A binder at this site had to satisfy two kinds of chemistry at once. The target, a DUF7793 domain-containing protein from Flavobacterium, presented a helix rich in acidic and polar side chains beside a strand of greasy ones. Burying hydrocarbon is generally favorable, whereas stripping water from a carboxylate carries a cost that new partners must repay.

The target sequence was: MIMIENDNYKLWIDNGLLFSVFKKPTNMTLEDAKSAIELRHSISNNQRQYWCMDLRNLKDTSDEAKKYIDENGEEFLHACAMIVNSHLMKFMVKGFNRMKNRKIPIEIFSSETDAVNWLNKMKERKD

The starting binder, a nanobody of 124 residues, was: QVQLQESGGGLVQPGGSLRLSCAASGFNFGNYYMSWVRQAPGEGREWVSGITSSGRTTDYADSVKGRFTIARDNVKNTLYLLMDSLKSDDTAVYYCAKSVRVYKDKPIIKYLSWGQGTQVTVSS

The predicted pose of the binder on its target:
């Protein structure tokens, strides 16, 4: 198992999928977004990943961080599954559906099992 | 701009002590594994020590274990290396490095940014 971890964030590769989790409630600043992307690129070793992103501890993201993620966040990815709290699901889906110009498939889930199943399906189609 | 500025090097006698400092700016210091790496004349760079983002776990090369102590201050964004019982073999330029520790079958350190280095010379 390949892993990178700091106080706030953990990344690991398991069974050919990249996972990440916020270890504690987080309000993401621009500098945090830059760090998260840099760490993800580091563990990816410049190879495209199928990413299972657990956002259930993410409380807020600054406007500057959102812009940075929009512009820089899709490098080295095949697909991304986002896990959110089920009570926020409708809000997150509505906001996501307004987004355009995504370079990779991105889907929102309320469970890790569904996210992993979807990513494995995406991986099979690509292969 | 990531900036890493080392200081505290100098000339010291064998058995002596030095404290190196590295002032960090231009990135969120508290999110990164930090390393000290040295380069002796005519040699490649040799990892010396590293410390996790929280400071809770410290790692040392066998050649310095028990003599060197790494520490960090995440409020002041400063990395330290306390070097005791110095030997002539410790003579090198010492670099501070913004790093990532990747946990695998064997741990790997990836270096993202380097300081300019500070010279340590141990000579009788």
């Amino acid at each position: 198992m390949i892993m990178i971890e700091n106080d706030n964030y953990k990344l690991w590769i398991d069974n050919g999928l990249l996972f990440s989790v916020f270890k504690k409630p987080t309000n993401m600043t621009l500098e945090d977004a830059k760090s998260a992307i840099e760490l993800r690129h580091s563990i990816s070793n410049n190879q495209r990943q199928y990413w299972c992103m657990d956002l259930r501890n993410l409380k807020d993201t600054s406007d500057e961080a959102k812009k940075y993620i929009d512009e820089n966040g899709e490098e080295f990815l095949h697909a991304c599954a986002m896990i959110v709290n089920s009570h926020l699901m409708k809000f997150m889906v509505k906001g996501f559906n307004r987004m355009k110009n995504r370079k990779i498939p991105i889907e929102i889930f309320s469970s890790e099992t569904d996210a992993v199943n979807w990513l494995n399906k995406m991986k099979e189609r690509k292969d | 701009q990531v900036q890493l500025q080392e200081s505290g090097g100098g000339l010291v006698q064998p058995g002596g002590s030095l404290r190196l400092s590295c002032a960090a700016s231009g990135f969120n210091f508290g999110n990164y594994y930090m390393s000290w790496v040295r380069q002796a004349p005519g040699e490649g760079r040799e990892w010396v020590s590293g410390i996790t983002s929280s400071g809770r776990t410290t790692d040392y090369a066998d050649s310095v274990k028990g003599r060197f102590t790494i520490a960090r201050d995440n409020v002041k964004n400063t990395l330290y290396l306390l070097m005791d019982s110095l030997k002539s073999d410790d003579t090198a330029v010492y670099y501070c490095a913004k790093s990532v520790r990747v946990y695998k079958d064997k741990p790997i350190i990836k270096y993202l940014s380097w300081g300019q280095g500070t010279q340590v010379t141990v000579s009788s």

All structures and outcomes here were computed, with each mutation's effect inferred from a predicted interface rather than measured. Residues are numbered sequentially along each chain, not by an antibody scheme. Each trial was made from and compared with the best design so far, called the reference.

The first trial, Leu112→Asn, altered a leucine in the binder's CDR3 loop that rested against target Glu38. Should the binder carry this mutation, the prediction ran, its affinity would fall steeply. The variant could not be placed on the target with confidence. Asparagine is close to leucine in size but polar, so the position probably needed a nonpolar surface against the glutamate's carbon stem.

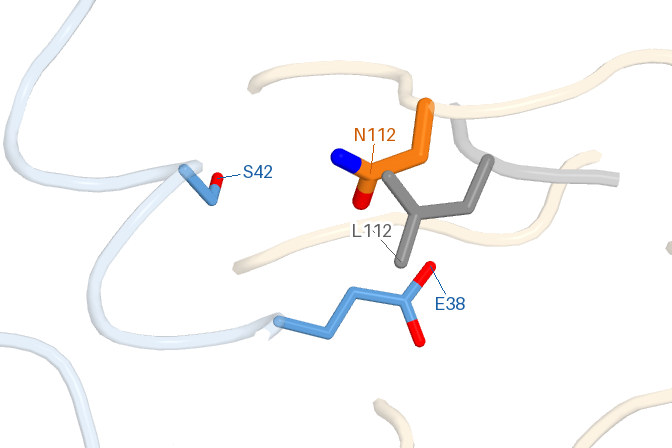
Binder Leu112→Asn, with the old side chain in gray, the new one in orange, and target Glu38 and Ser42 in blue. Throughout, dashed lines are the polar contacts of just the one model drawn; a bond that most other predictions lack is treated as absent in the text.

Lys110→Leu replaced a CDR3 lysine that hydrogen-bonded to target Asn45 and the backbone of target Ser42. The predicted outcome was a greatly destabilized complex, and the lysine stayed. No reliable binding arrangement emerged. A leucine side chain cannot donate hydrogen bonds, which suggested that these polar links near the end of the helix helped anchor the loop.

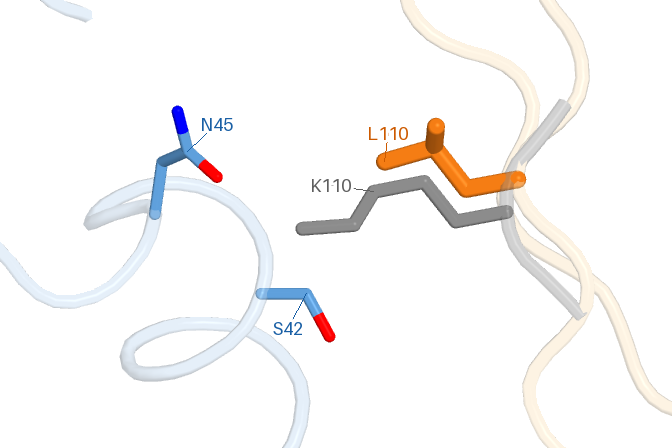
Binder Lys110→Leu, with target Ser42 and Asn45.

Asn31→Asp put a charge into CDR1, where the asparagine lay against target Ser35 and hydrogen-bonded to target Asp32, Ser35 and, through a backbone link, Asn6. Introducing it increased the predicted affinity, and the variant became the reference. The aspartate kept the Asn6 and Ser35 contacts, while binder Asn28 settled against target Glu31 and binder Tyr32 against target Leu39. That closer seating may have outweighed trading the hydrogen bond to Asp32 for an awkward meeting of negative charges.

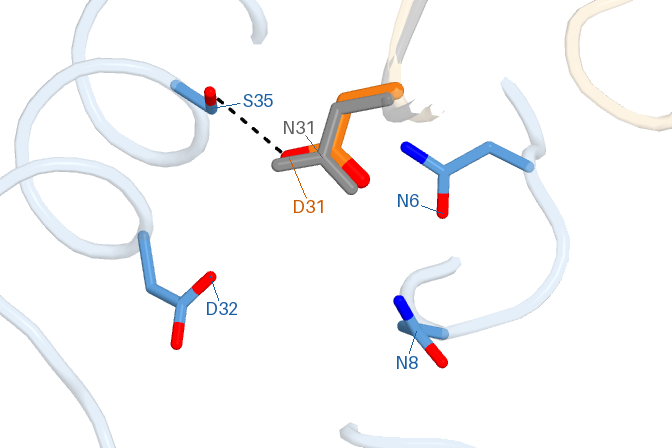
Binder Asn31→Asp, with target Asn6, Asn8, Asp32 and Ser35.

Lys104→Ile/Leu112→His changed the lysine lying on target Ile2 together with the leucine on target Glu38. Versus the reference, this variant was predicted to be much the weaker binder, and it was dropped. Its position on the target was uncertain. A polar group at binder position 112 echoed the earlier asparagine, although the paired mutations could not be judged separately.

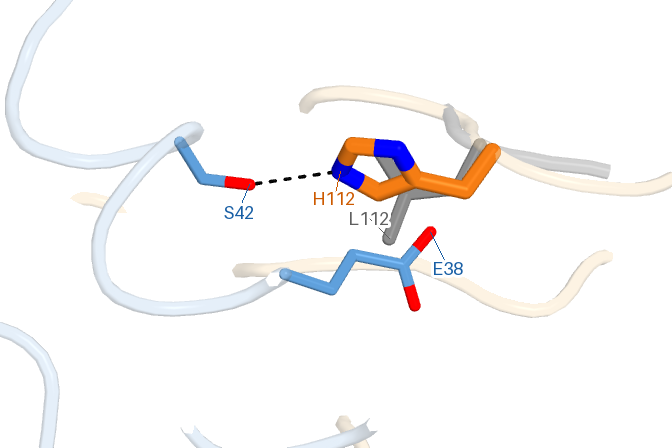
The binder's Leu112→His mutation, with target Glu38 and Ser42.

Asn28→Ala shortened a CDR1 side chain that touched target Glu31 and hydrogen-bonded to target Asp32. Following this mutation, the modelled complex showed impaired binding, so the reference stood. Alanine still met Glu31 but no longer reached Asp32, and binder Tyr32 lost its hydrogen bond to target Ser35. A methyl group was perhaps too small to support the loop against the helix.

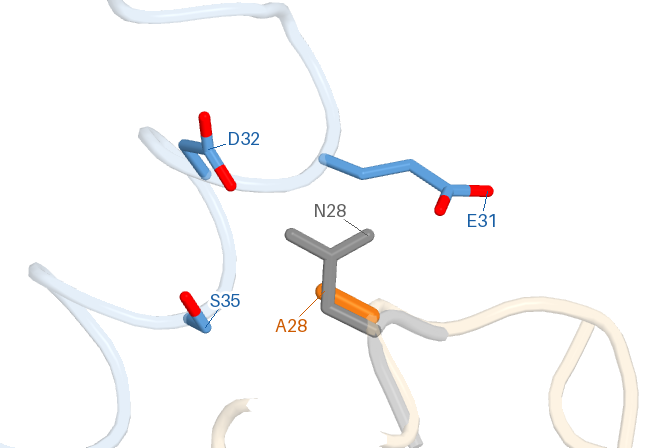
Binder Asn28→Ala, with target Glu31, Asp32 and Ser35.

Leu112→Tyr placed an aromatic ring where the leucine had met target Glu38. According to the prediction, the variant bound worse than the reference, and it was set aside. Tyrosine kept the Glu38 contact and added both packing and a hydrogen bond with target Ser42. The contacts alone did not explain the decline, though the rigid ring may have fitted less comfortably than leucine.

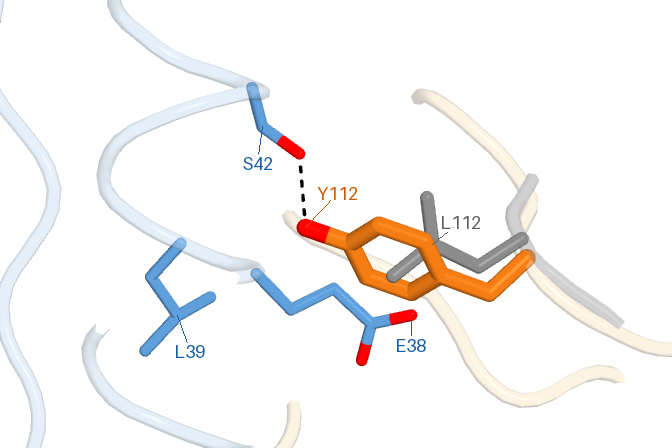
Binder Leu112→Tyr, with target Glu38, Leu39 and Ser42.

Val102→Ile enlarged a CDR3 residue that sat on Ile4 of the target strand. With the binder carrying this mutation, affinity was expected to rise, and the variant became the reference. Isoleucine met the same partner. It preserves valine's branching next to the backbone while adding a carbon, so it plausibly covered the hydrophobic patch more fully without disturbing the loop.

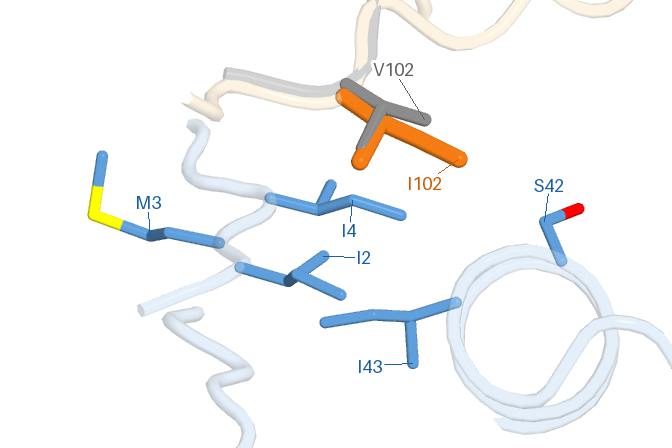
Binder Val102→Ile, with target Ile2, Met3, Ile4, Ser42 and Ile43.

Asp31→Phe/Leu112→Met replaced the aspartate bonded to target Asn6 and Ser35, along with the leucine against target Glu38. The computed outcome was a less stable complex, and neither mutation was kept. Phenylalanine retained the backbone link to Asn6 and spread over target Asn6, Tyr9, Ser35 and Leu39, while methionine still touched Glu38. The lost hydrogen bond to Ser35, methionine's greater flexibility, or both could have been responsible.

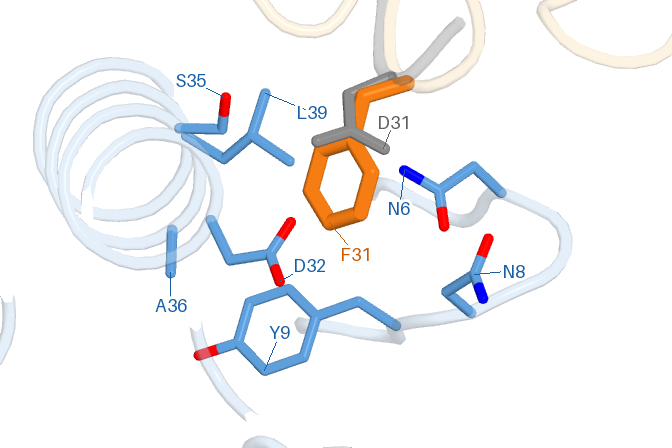
The binder's Asp31→Phe mutation, with target residues including Asn6, Tyr9, Ser35 and Leu39.

Ser53→Thr/Arg101→Ser altered the margins of the interface, where the CDR2 serine grazed target Asn6 and Asp7 and the CDR3 arginine brushed target Met3 and Ile4. Introducing the pair decreased the predicted affinity, leaving the reference in place. Threonine now pressed against Asn6, and the new serine stayed as marginal as the arginine had been. These contacts offered no clear cause, and neither mutation could be singled out.

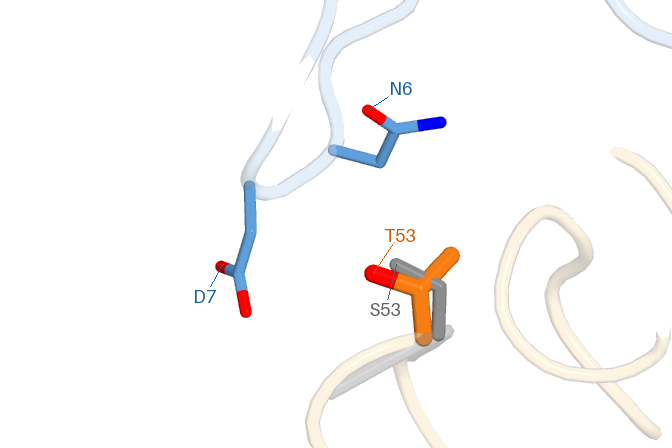
The binder's Ser53→Thr mutation, with target Asn6 and Asp7.

Tyr32→Arg exchanged a CDR1 tyrosine that lay across target Ser35, Glu38 and Leu39 and hydrogen-bonded to Ser35 and Glu38. Against the reference, the variant was modelled as by far the weaker binder and was discarded. It had no dependable placement on the target. A positive charge might seem suited to an acidic helix, but it apparently could not replace a flat ring tipped with a hydroxyl.

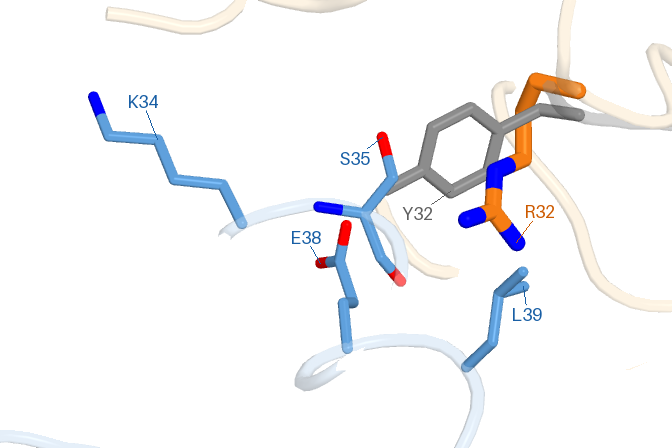
Binder Tyr32→Arg, with the variant laid onto the earlier design's pose beside target Lys34, Ser35, Glu38 and Leu39.

Tyr32→His/Val100→Lys changed that same tyrosine and a CDR3 valine nestled among target Ile4, Leu39 and Ser42. Following these mutations, predicted binding was impaired, and the reference held. The binder adopted a different pose, in which neither new residue kept a consistent contact with the target. A smaller ring, a charge in a largely hydrophobic spot, or the two together may have made the original arrangement unfavorable.

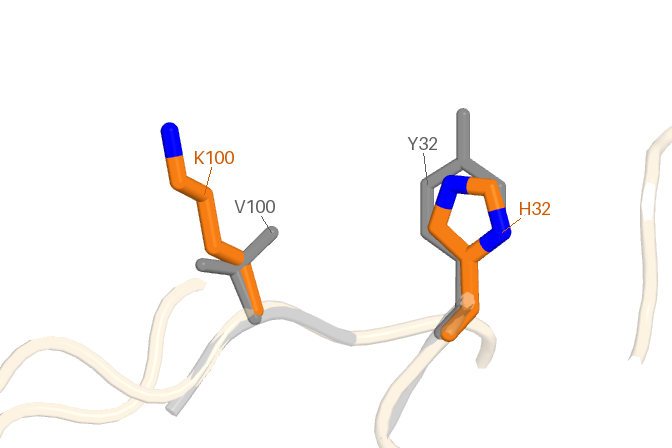
Binder Tyr32→His/Val100→Lys, with the old binder laid onto the new pose and no target residue near enough to draw.

Gly26→Arg added a long, charged side chain at a CDR1 position that only skimmed target Glu31. By the prediction, the variant bound about as well as the reference, and it was not adopted. The arginine likewise hardly met Glu31. It probably remained in water, where a nearby opposite charge offers little reward.

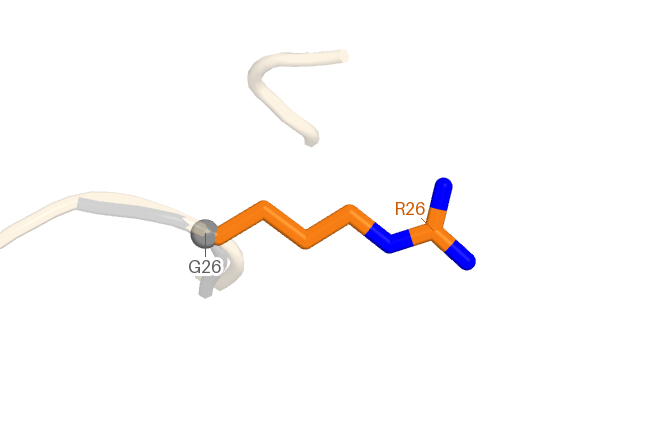
Binder Gly26→Arg, with no target residue close enough to be drawn.

Val100→Leu lengthened the side chain lodged among target Ile4, Leu39 and Ser42. Were the binder to carry it, affinity was predicted to fall sharply, so valine remained. Leucine held on to Leu39 alone. Hydrophobicity was evidently not enough: bridging the target's strand and helix seemed to require a compact shape, and leucine branches one carbon farther out than valine.

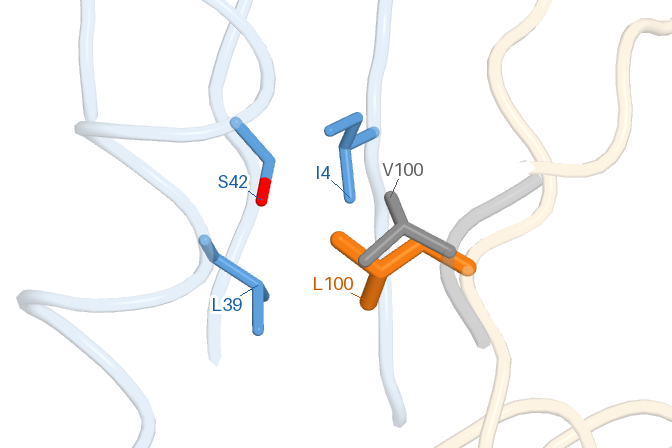
Binder Val100→Leu, with target Ile4, Leu39 and Ser42.

Arg101→Lys exchanged one positive residue for another where CDR3 lightly brushed target Met3 and Ile4. The modelled outcome was a more stable complex, and this variant became the reference. Lysine was just as peripheral, and binder Lys104 ceased to rest on target Ile2. The contacts did not account for the gain, which may have arisen within the loop itself.

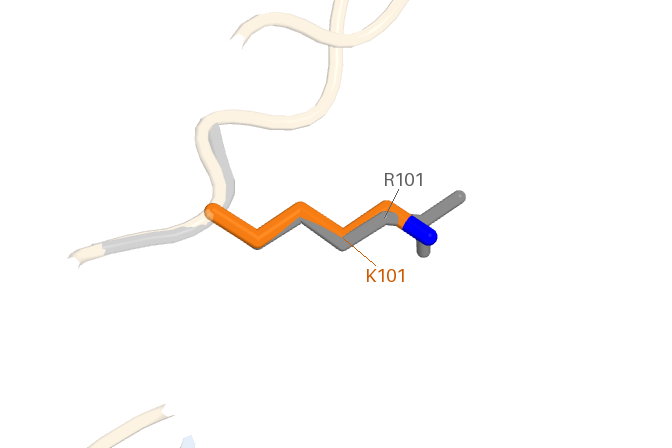
Binder Arg101→Lys, with no target residue within drawing distance.

Asn28→Ile put a hydrocarbon in place of the amide that touched target Glu31 and hydrogen-bonded to target Asp32. Introducing it left the predicted affinity essentially unchanged, and the reference was retained. Isoleucine lay against both acidic residues. Binder Asp31 gained a hydrogen bond to target Asn8, while binder Lys110 lost its bond to target Asn45 and leaned on target Ser42. Taken with the alanine result, this suggested that reaching Asp32 mattered more than hydrogen bonding to it.

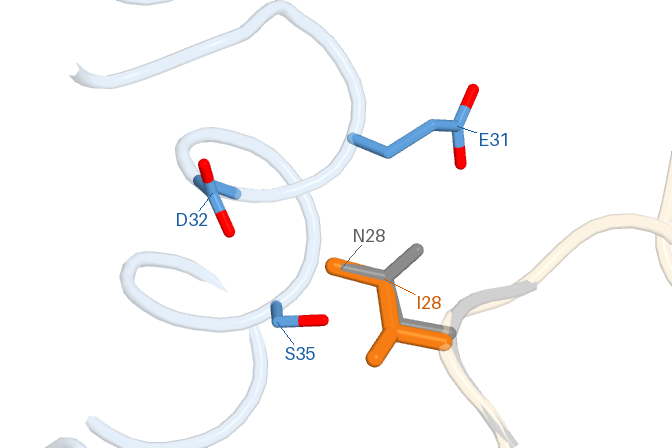
Binder Asn28→Ile, with target Glu31, Asp32 and Ser35.

Asn28→Ile/Lys104→Gly repeated that mutation beside target Glu31 and Asp32 and removed a lysine side chain that by now only grazed target Met1 and Ile2. Versus the reference, the variant was predicted to be the stronger binder, and both mutations were carried forward. Ile28 again met Glu31 and Asp32, binder Asp31 again bonded to target Asn8, and binder Ile102 now reached target Ile2, though the glycine itself hardly touched the target. Since Asn28→Ile alone had been neutral, the gain pointed to glycine, by itself or in concert with Ile28, perhaps because its flexibility let CDR3 settle onto the strand.

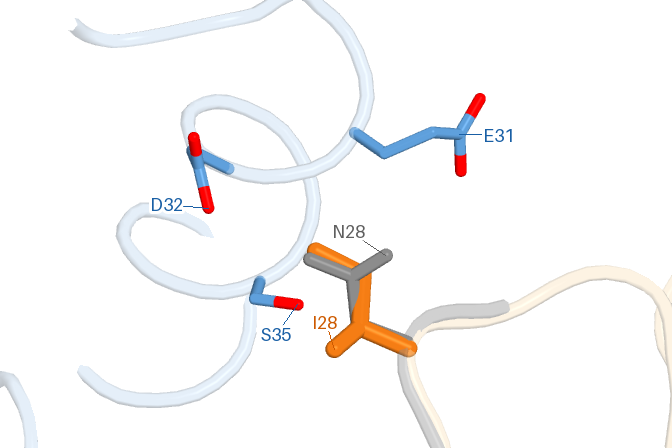
The Asn28→Ile mutation of the binder's pair, with target Glu31, Asp32 and Ser35.

Tyr32→Gly removed the side chain that covered target Ser35, Glu38 and Leu39. According to the prediction, the variant bound far worse than the reference, and tyrosine was kept. No trustworthy pose was found. As with arginine, the likely cause was the loss of both ring packing and hydrogen bonds to the helix, here possibly compounded by a looser backbone.

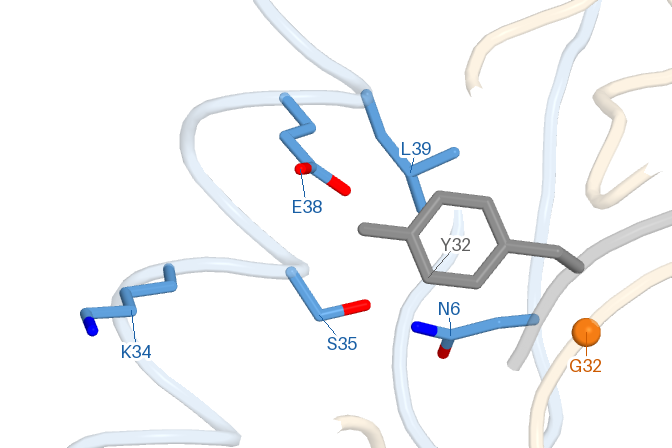
Binder Tyr32→Gly, with target Asn6, Lys34, Ser35, Glu38 and Leu39.

The best design of the series carried Asn28→Ile/Asn31→Asp/Arg101→Lys/Val102→Ile/Lys104→Gly. Its interface was modelled with confidence, and its predicted binding ranked far above that of the start.

Its sequence was: QVQLQESGGGLVQPGGSLRLSCAASGFIFGDYYMSWVRQAPGEGREWVSGITSSGRTTDYADSVKGRFTIARDNVKNTLYLLMDSLKSDDTAVYYCAKSVKIYGDKPIIKYLSWGQGTQVTVSS

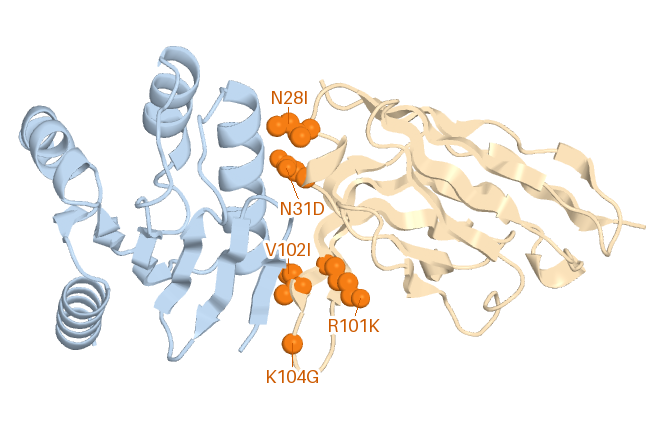
The whole final complex, with the target in pale blue, the binder in pale orange, and side chains that differ from the start as orange spheres.

Along the target helix, the predictions favored a binder with tyrosine at 32 for packing and hydrogen bonding, aspartate at 31 beside target Ser35, leucine at 112 against target Glu38, and lysine at 110 reaching target Ser42 and Asn45. Binder position 28 accepted either asparagine or isoleucine. Toward the strand, they favored compact valine at 100 and isoleucine at 102, accompanied by lysine at 101 and glycine at 104. The final model also held salt bridges from binder Lys98 to target Glu38 and from binder Arg56 to target Asp7, and a backbone pairing of binder Tyr103 with target Met3, although no trial tested those binder positions.

The predictions argued against giving up Tyr32 or Lys110, lengthening Val100, shrinking position 28 to alanine, or placing a polar or aromatic side chain at 112. Extra contacts and opposite charges were no guarantee of improvement. What they favored for this target was closely fitted hydrophobic side chains at binder positions 100, 102 and 112, supported by hydrogen bonds from positions 31, 32 and 110.